The surface that this binder covers on its target, a TfoX/Sxy family protein from Pseudomonadota, is built mostly from strands and their connecting loops. It offers a patch of aromatic and methionine side chains, several arginines and lysines, and an exposed strand edge.

Target sequence: MANSLAGEVAYTLRGLGDVEVRRFFAGSSLRLGGVQFAFVMKGVLYLRVNDLTRGKFEDAGCKPFSYAGGDRKMTVASYYEAPADVMEDPSMLRRWVRDAHRAAIQAKSAGRRGWQRRAKRT

Starting design, an 83-residue minibinder: EEREDELDILAYILANHLDVFRDILRARYGGDDDDEPFDIEEDDEDNREIIRIAAEIIQDITEDELDDLVDIFEGDDFRVERE

A model of the two together, with the target as the first chain:
């Protein structure tokens, strides 16, 4: 039923565990074990990175997610385009997704989401 | 007619109006009393309008979308630049 990039990626990743695809604005979010590790926007898969993994994306010529509206541009350096050769090789995609998922878990452990919990408590 | 502009609006508010973004989140999560219309204290009419649109976006998205939004636009990994 899913004939989208996110659906195809989730199918390729099904052996890693419970991979979920959720609506995310005009695209899709991908979660593993309830933790977002990727999203798809405008037909491009973006994978979560951290300072240890970002370099390999940049070496592959991949760009961080950016979003432009009017005279402002937002750059999100925690998510980068997946390289085309990774997208074409399921074994590579699974390995890169494991790295992305680890980066996402590490971000949660560092407490970078504390302001969300404070807003909810008041 | 795409929802792509919604991300731009929310990121703008996050980068430029953090206190307002916190208030919008508080209203969505049911703050002190629930369904009060979000009231905007801002002199610039264009700023009032974009804040109102951001509040509507935050009210209409799912909890999963909200969690994913927060994950993407965390602290030091997020930058806003003029072109």

The binder lays its first helix against target F24, F25, M41 and Y67. Its fourth helix brings hydrophobic side chains to the same patch and aspartates to target R22, R31 and R48, while its C-terminal segment pairs with the target backbone from D71 to A77. Nothing here is measured: the structures are computed, and each effect on binding is judged from the modelled interface.

Trial 1 makes the change A11→L in the first helix, where the alanine only grazes target M74. Relative to the starting design, the change is predicted to make a better binder. The leucine rests against target F65 and Y67. Binder A15 also gains contact with target Y67, and binder D68 with target S29, while binder L69 leaves target F25. The longer hydrophobic side chain probably fills space beside two rings that alanine cannot reach. A11→L is carried forward in the running best.

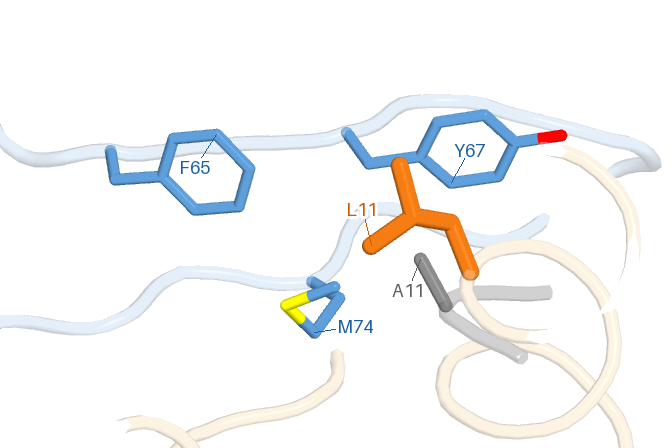
A11→L beside target F65, Y67 and M74, with the old side chain in gray, the new one in orange and the target's residues in blue. Here and below, any dashes link polar atoms that lie close in one sampled model; the text counts only contacts that most of the models share.

Trial 2 tests D77→G in the loop before the binder's strand. The aspartate forms a salt bridge with target R54, lies against target A77 and S78, and shares a backbone hydrogen bond with that alanine. The binder bearing D77→G is predicted to engage the target far less tightly than the running best does. No reliable bound arrangement emerges. Glycine removes the charge and frees the backbone, and either could unsettle the start of the strand pairing. D77 stays.

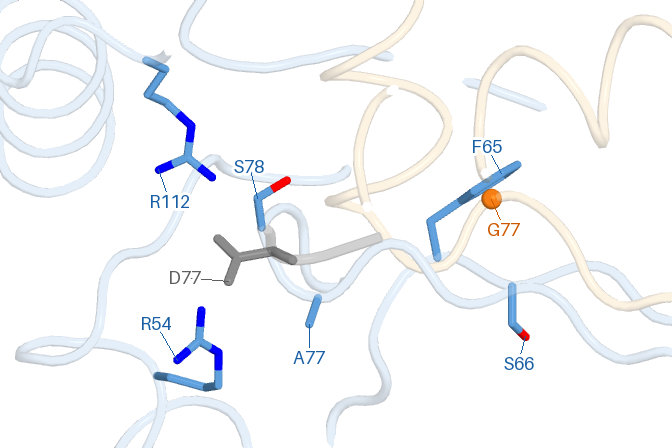
D77→G, overlaid on the earlier pose, with target R54, A77 and S78.

Trial 3 introduces N16→Q in the first helix, where the asparagine hydrogen-bonds to the backbone of target G69 and leans on target R72. With the running best as the baseline, predicted affinity stays about level. The glutamine hydrogen-bonds to target D71 instead, so the longer amide seems to trade one hold on this target loop for another of similar value. The change is not adopted.

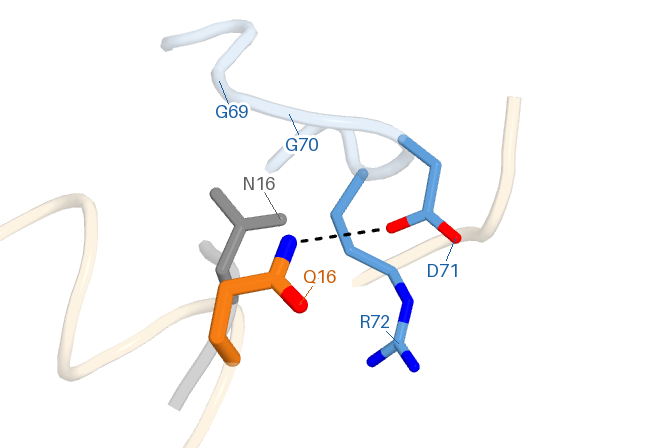
N16→Q beside target G69, G70, D71 and R72.

Trial 4 makes I72→Y in the fourth helix, where the isoleucine sits among target F24, F39, V76 and Y79. Relative to the running best, the change makes a far poorer binder in the prediction. The variant cannot be placed on the target with confidence. A likely reason is that this hydrophobic pocket fits a compact branched side chain and cannot take a large ring tipped with a hydroxyl. I72 stays.

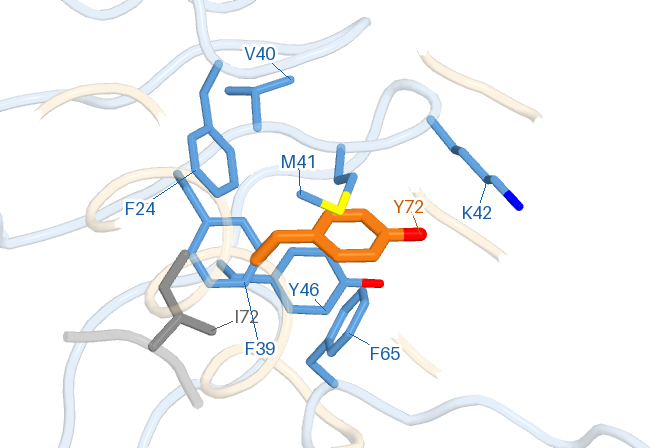
I72→Y, overlaid on the earlier pose, with target residues including F24, F39, M41 and F65.

Trial 5 tests L10→Y, at a first-helix leucine that touches target F25. The binder bearing this change is expected to engage the target much less tightly than the running best does. Its position on the target is too uncertain for contacts to be read. Although two aromatic rings can stack well, tyrosine may be too bulky or polar here, either for the interface or for the binder's own fold. L10 stays.

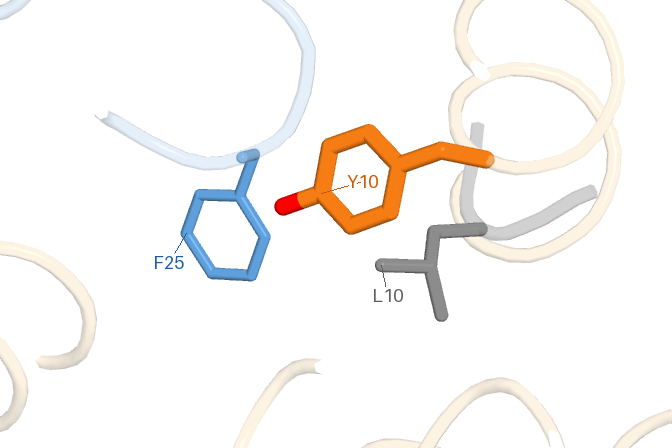
L10→Y next to target F25.

Trial 6 introduces R3→M near the start of the first helix, where the arginine lies against target F25 and A26. With the running best as the baseline, the change raises predicted affinity. The methionine makes no consistent contact with the target, so the contacts do not explain the gain. Removing a positive charge near an arginine-rich surface is one possibility. R3→M joins A11→L in the running best.

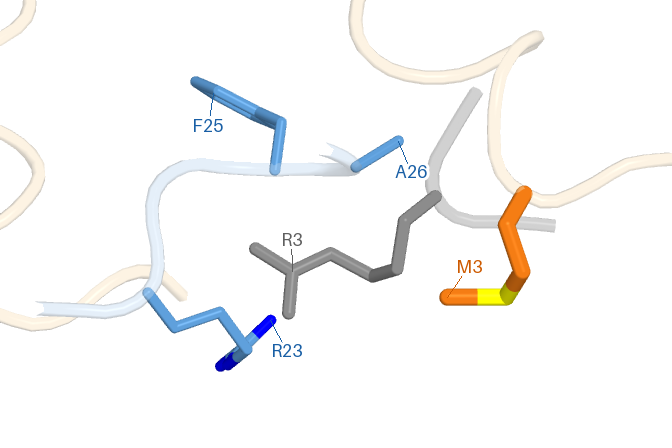
R3→M near target R23, F25 and A26.

Trial 7 makes N16→S, replacing the asparagine that bonds to the backbone of target G69 and touches target R72. Relative to the running best, the serine variant is computed to be a far poorer binder. Serine loses the hydrogen bond and only brushes target R72. Contacts appear elsewhere, between binder Y29 and target R117 and in a salt bridge from binder E65 to target R23, but evidently do not compensate. Serine is probably too short to hold a loop that both amides can reach. The change is dropped.

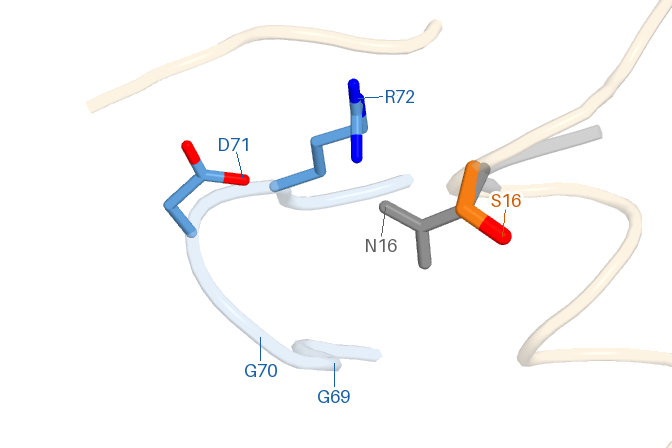
N16→S with target G69, G70, D71 and R72.

Trial 8 tests N16→A, at the same asparagine facing target G69 and R72. The binder bearing it is predicted to engage the target far less tightly than the running best does, and no dependable model of the complex results. Taken with glutamine and serine, alanine suggests that this position needs both length and a hydrogen-bonding group. N16 stays.

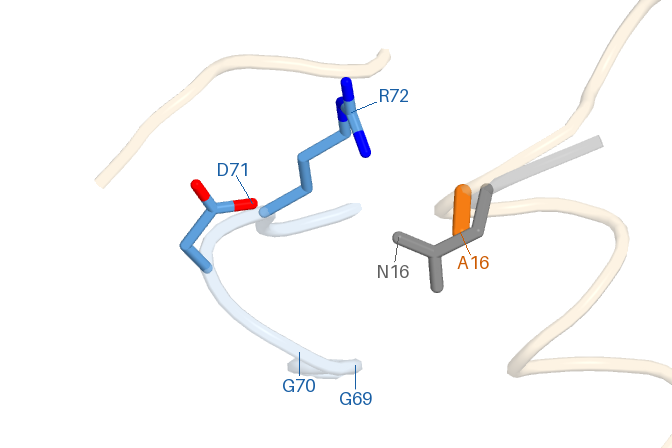
N16→A beside the target segment from G69 to R72.

Trial 9 introduces L7→F in the first helix, where the leucine touches target F25 and M41 in the running best. Against that baseline, the change raises modelled affinity. Phenylalanine keeps both partners and also reaches target F24 and F65, while binder D8 gains a salt bridge with target K42. The broad nonpolar ring likely fills this aromatic cluster more completely than leucine. The running best now carries R3→M + L7→F + A11→L.

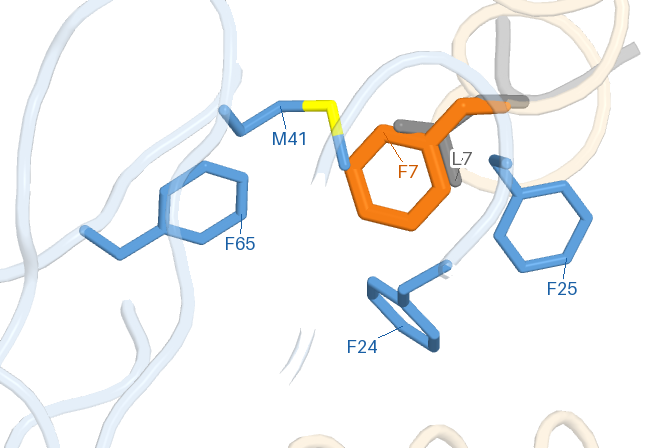
L7→F among target F24, F25, M41 and F65.

Trial 10 makes A15→V, at a first-helix alanine lying against target Y67 and M74. Relative to the running best, the change is predicted to make a poorer binder. Valine keeps those contacts and adds target G69 and R72, but binder N16 loses its hold on the same two residues. The extra bulk appears to displace a useful neighbour, so touching more of the target brings no net benefit. The change is dropped.

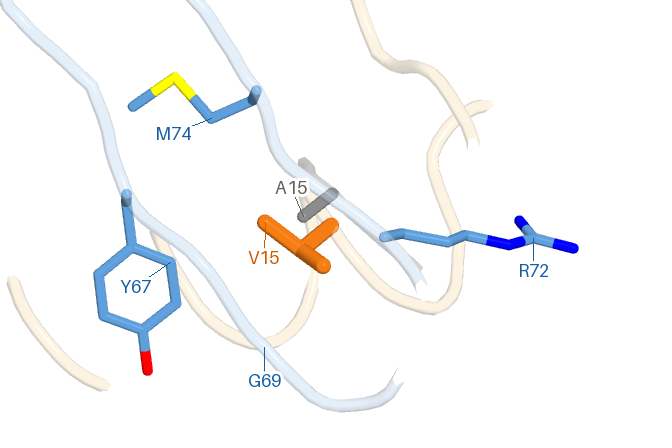
A15→V with target Y67, G69, R72 and M74.

Trial 11 tests E83→Q at the binder's C terminus, where the glutamate touches target K73 and shares a backbone hydrogen bond with target D71. The binder bearing it is expected to engage the target about as tightly as the running best does. Glutamine keeps the backbone bond, adds a hydrogen bond to the backbone of target G70, and shifts onto target D71 and R72. The main-chain pairing common to both versions may matter more than the side chain. E83 is retained.

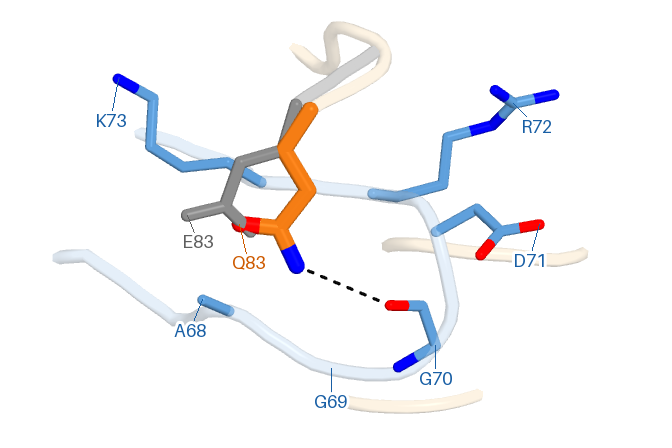
E83→Q beside target G70, D71, R72 and K73.

Trial 12 introduces R82→Y in the binder's strand, where the arginine sits close to the like charge of target R72. With the running best as the baseline, the change lowers predicted affinity. Tyrosine lies against target R72 and hydrogen-bonds to it, which looks favorable, so the contacts do not account for the loss. R82 stays.

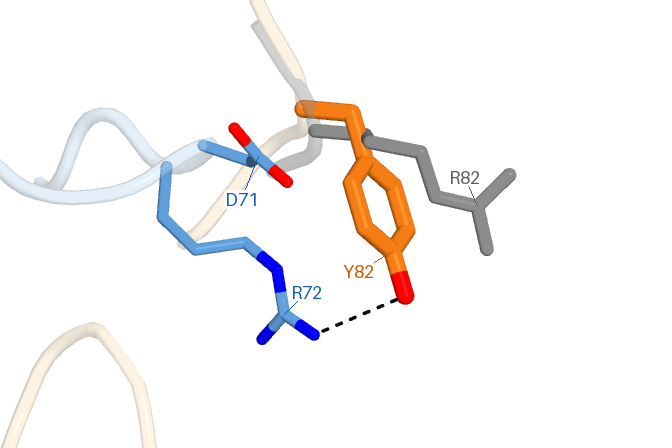
R82→Y near target D71 and R72.

Trial 13 makes D8→Y in the first helix, replacing the aspartate that forms a salt bridge with target K42. Relative to the running best, this is modelled as a far poorer binder. The tyrosine spreads over target K42, F65 and Y67, and the salt bridge is gone. Binder A15 also leaves target Y67, binder N16 loses its bond to target G69, and binder E65 comes off target F24. The ring probably both costs a charge pair and nudges the binder out of position. D8 stays.

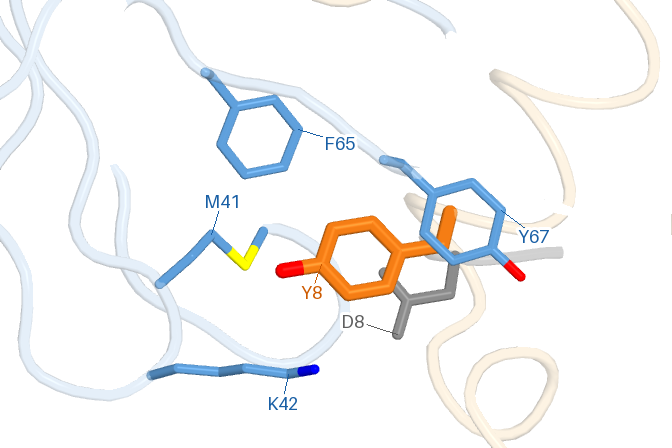
D8→Y with target M41, K42, F65 and Y67, the earlier binder overlaid on the new pose.

Trial 14 tests D67→R in the fourth helix, where the aspartate makes only marginal contact with target R31. The binder bearing it is predicted to engage the target less tightly than the running best does. The arginine's contact with target R31 is just as marginal, so direct contacts offer no explanation. Charge acts at a distance, however, and a positive group may be unwelcome beside the target's arginines. D67 stays.

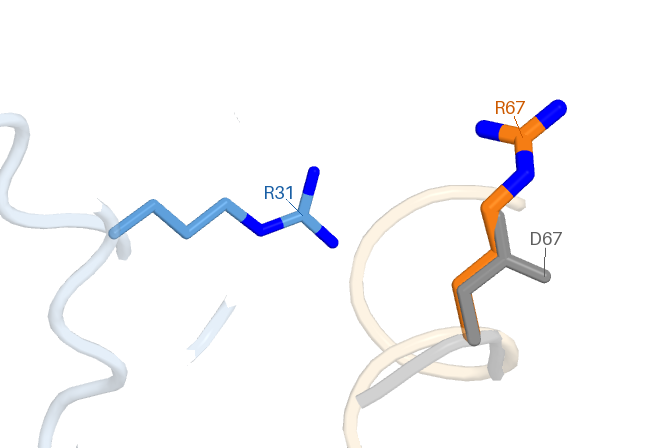
D67→R near target R31.

Trial 15 introduces Y12→I in the first helix, where the tyrosine skims target Y67, G69 and G70. With the running best as the baseline, the change sharply lowers computed affinity. Isoleucine settles against target Y67, and binder L69 meets target F25. Meanwhile binder A15 loses target Y67, binder N16 loses target R72, and the backbone hydrogen bond from binder D64 to target R31 disappears. These scattered shifts suggest that the tyrosine helps seat the binder despite its light contact. Y12 stays.

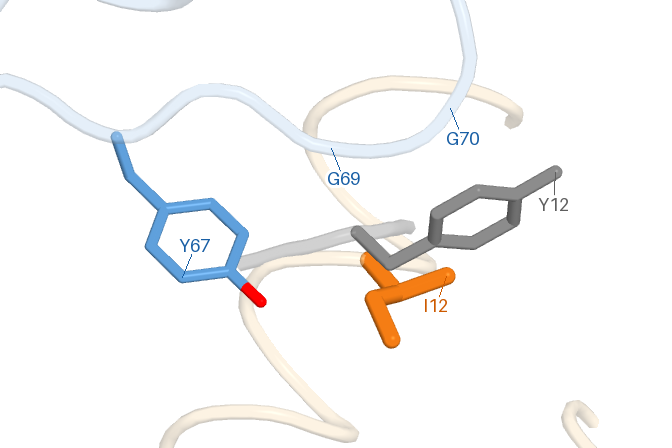
Y12→I beside target Y67, G69 and G70.

Trial 16 makes A15→L, at the alanine that touches target Y67 and M74. Relative to the running best, the change is predicted to make a far poorer binder. No trustworthy placement on the target is found. The loss with valine and the larger loss with leucine suggest a tight space with room for little more than a methyl group. A15 stays.

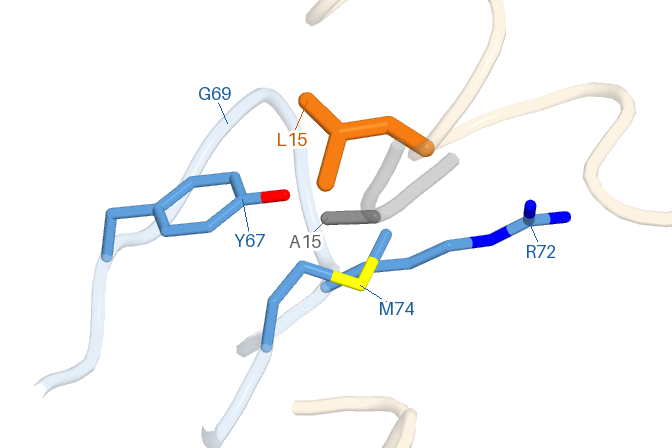
A15→L with target Y67, G69, R72 and M74.

The best design overall is the one from trial 9, carrying R3→M + L7→F + A11→L. It is predicted to bind far better than the starting design, and its interface is modelled with confidence.

Final sequence: EEMEDEFDILLYILANHLDVFRDILRARYGGDDDDEPFDIEEDDEDNREIIRIAAEIIQDITEDELDDLVDIFEGDDFRVERE

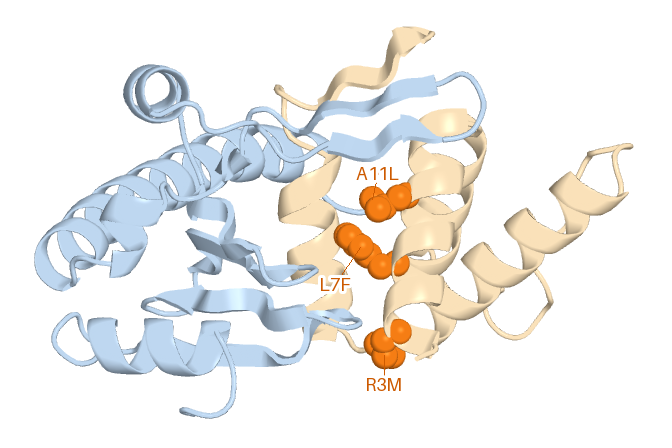
The whole final complex, with the target in pale blue, the binder in pale orange and the side chains from R3→M + L7→F + A11→L as orange spheres.

The predictions favor a binder that covers the target's hydrophobic patch with nonpolar side chains sized to each site. On the first helix, that means phenylalanine at 7 against target F24, F25, M41 and F65, leucine at 11 against target F65, Y67 and M74, leucine at 10, and a small alanine at 15. On the fourth helix, isoleucine at 72 suits the pocket formed by target F24, F39, V76 and Y79. Methionine is preferred to arginine at binder position 3, though it touches only target A26 in the final model.

Around that patch, the predictions favor an amide at binder position 16 to reach the target loop from G69 to D71, and aspartates at 8 and 77 to pair with target K42 and R54. The salt bridges from binder D64, D68 and D71 and the backbone pairing of the binder's strand also persist in the final model, although no trial isolates their worth.

The binder changes to avoid, by these predictions, are tyrosine at 8, 10, 72 or 82, added bulk at 15, a shorter side chain at 16, glycine at 77, arginine at 67 and isoleucine at 12. Added contact tends to be favored when the neighbouring hydrogen bonds and salt bridges survive it.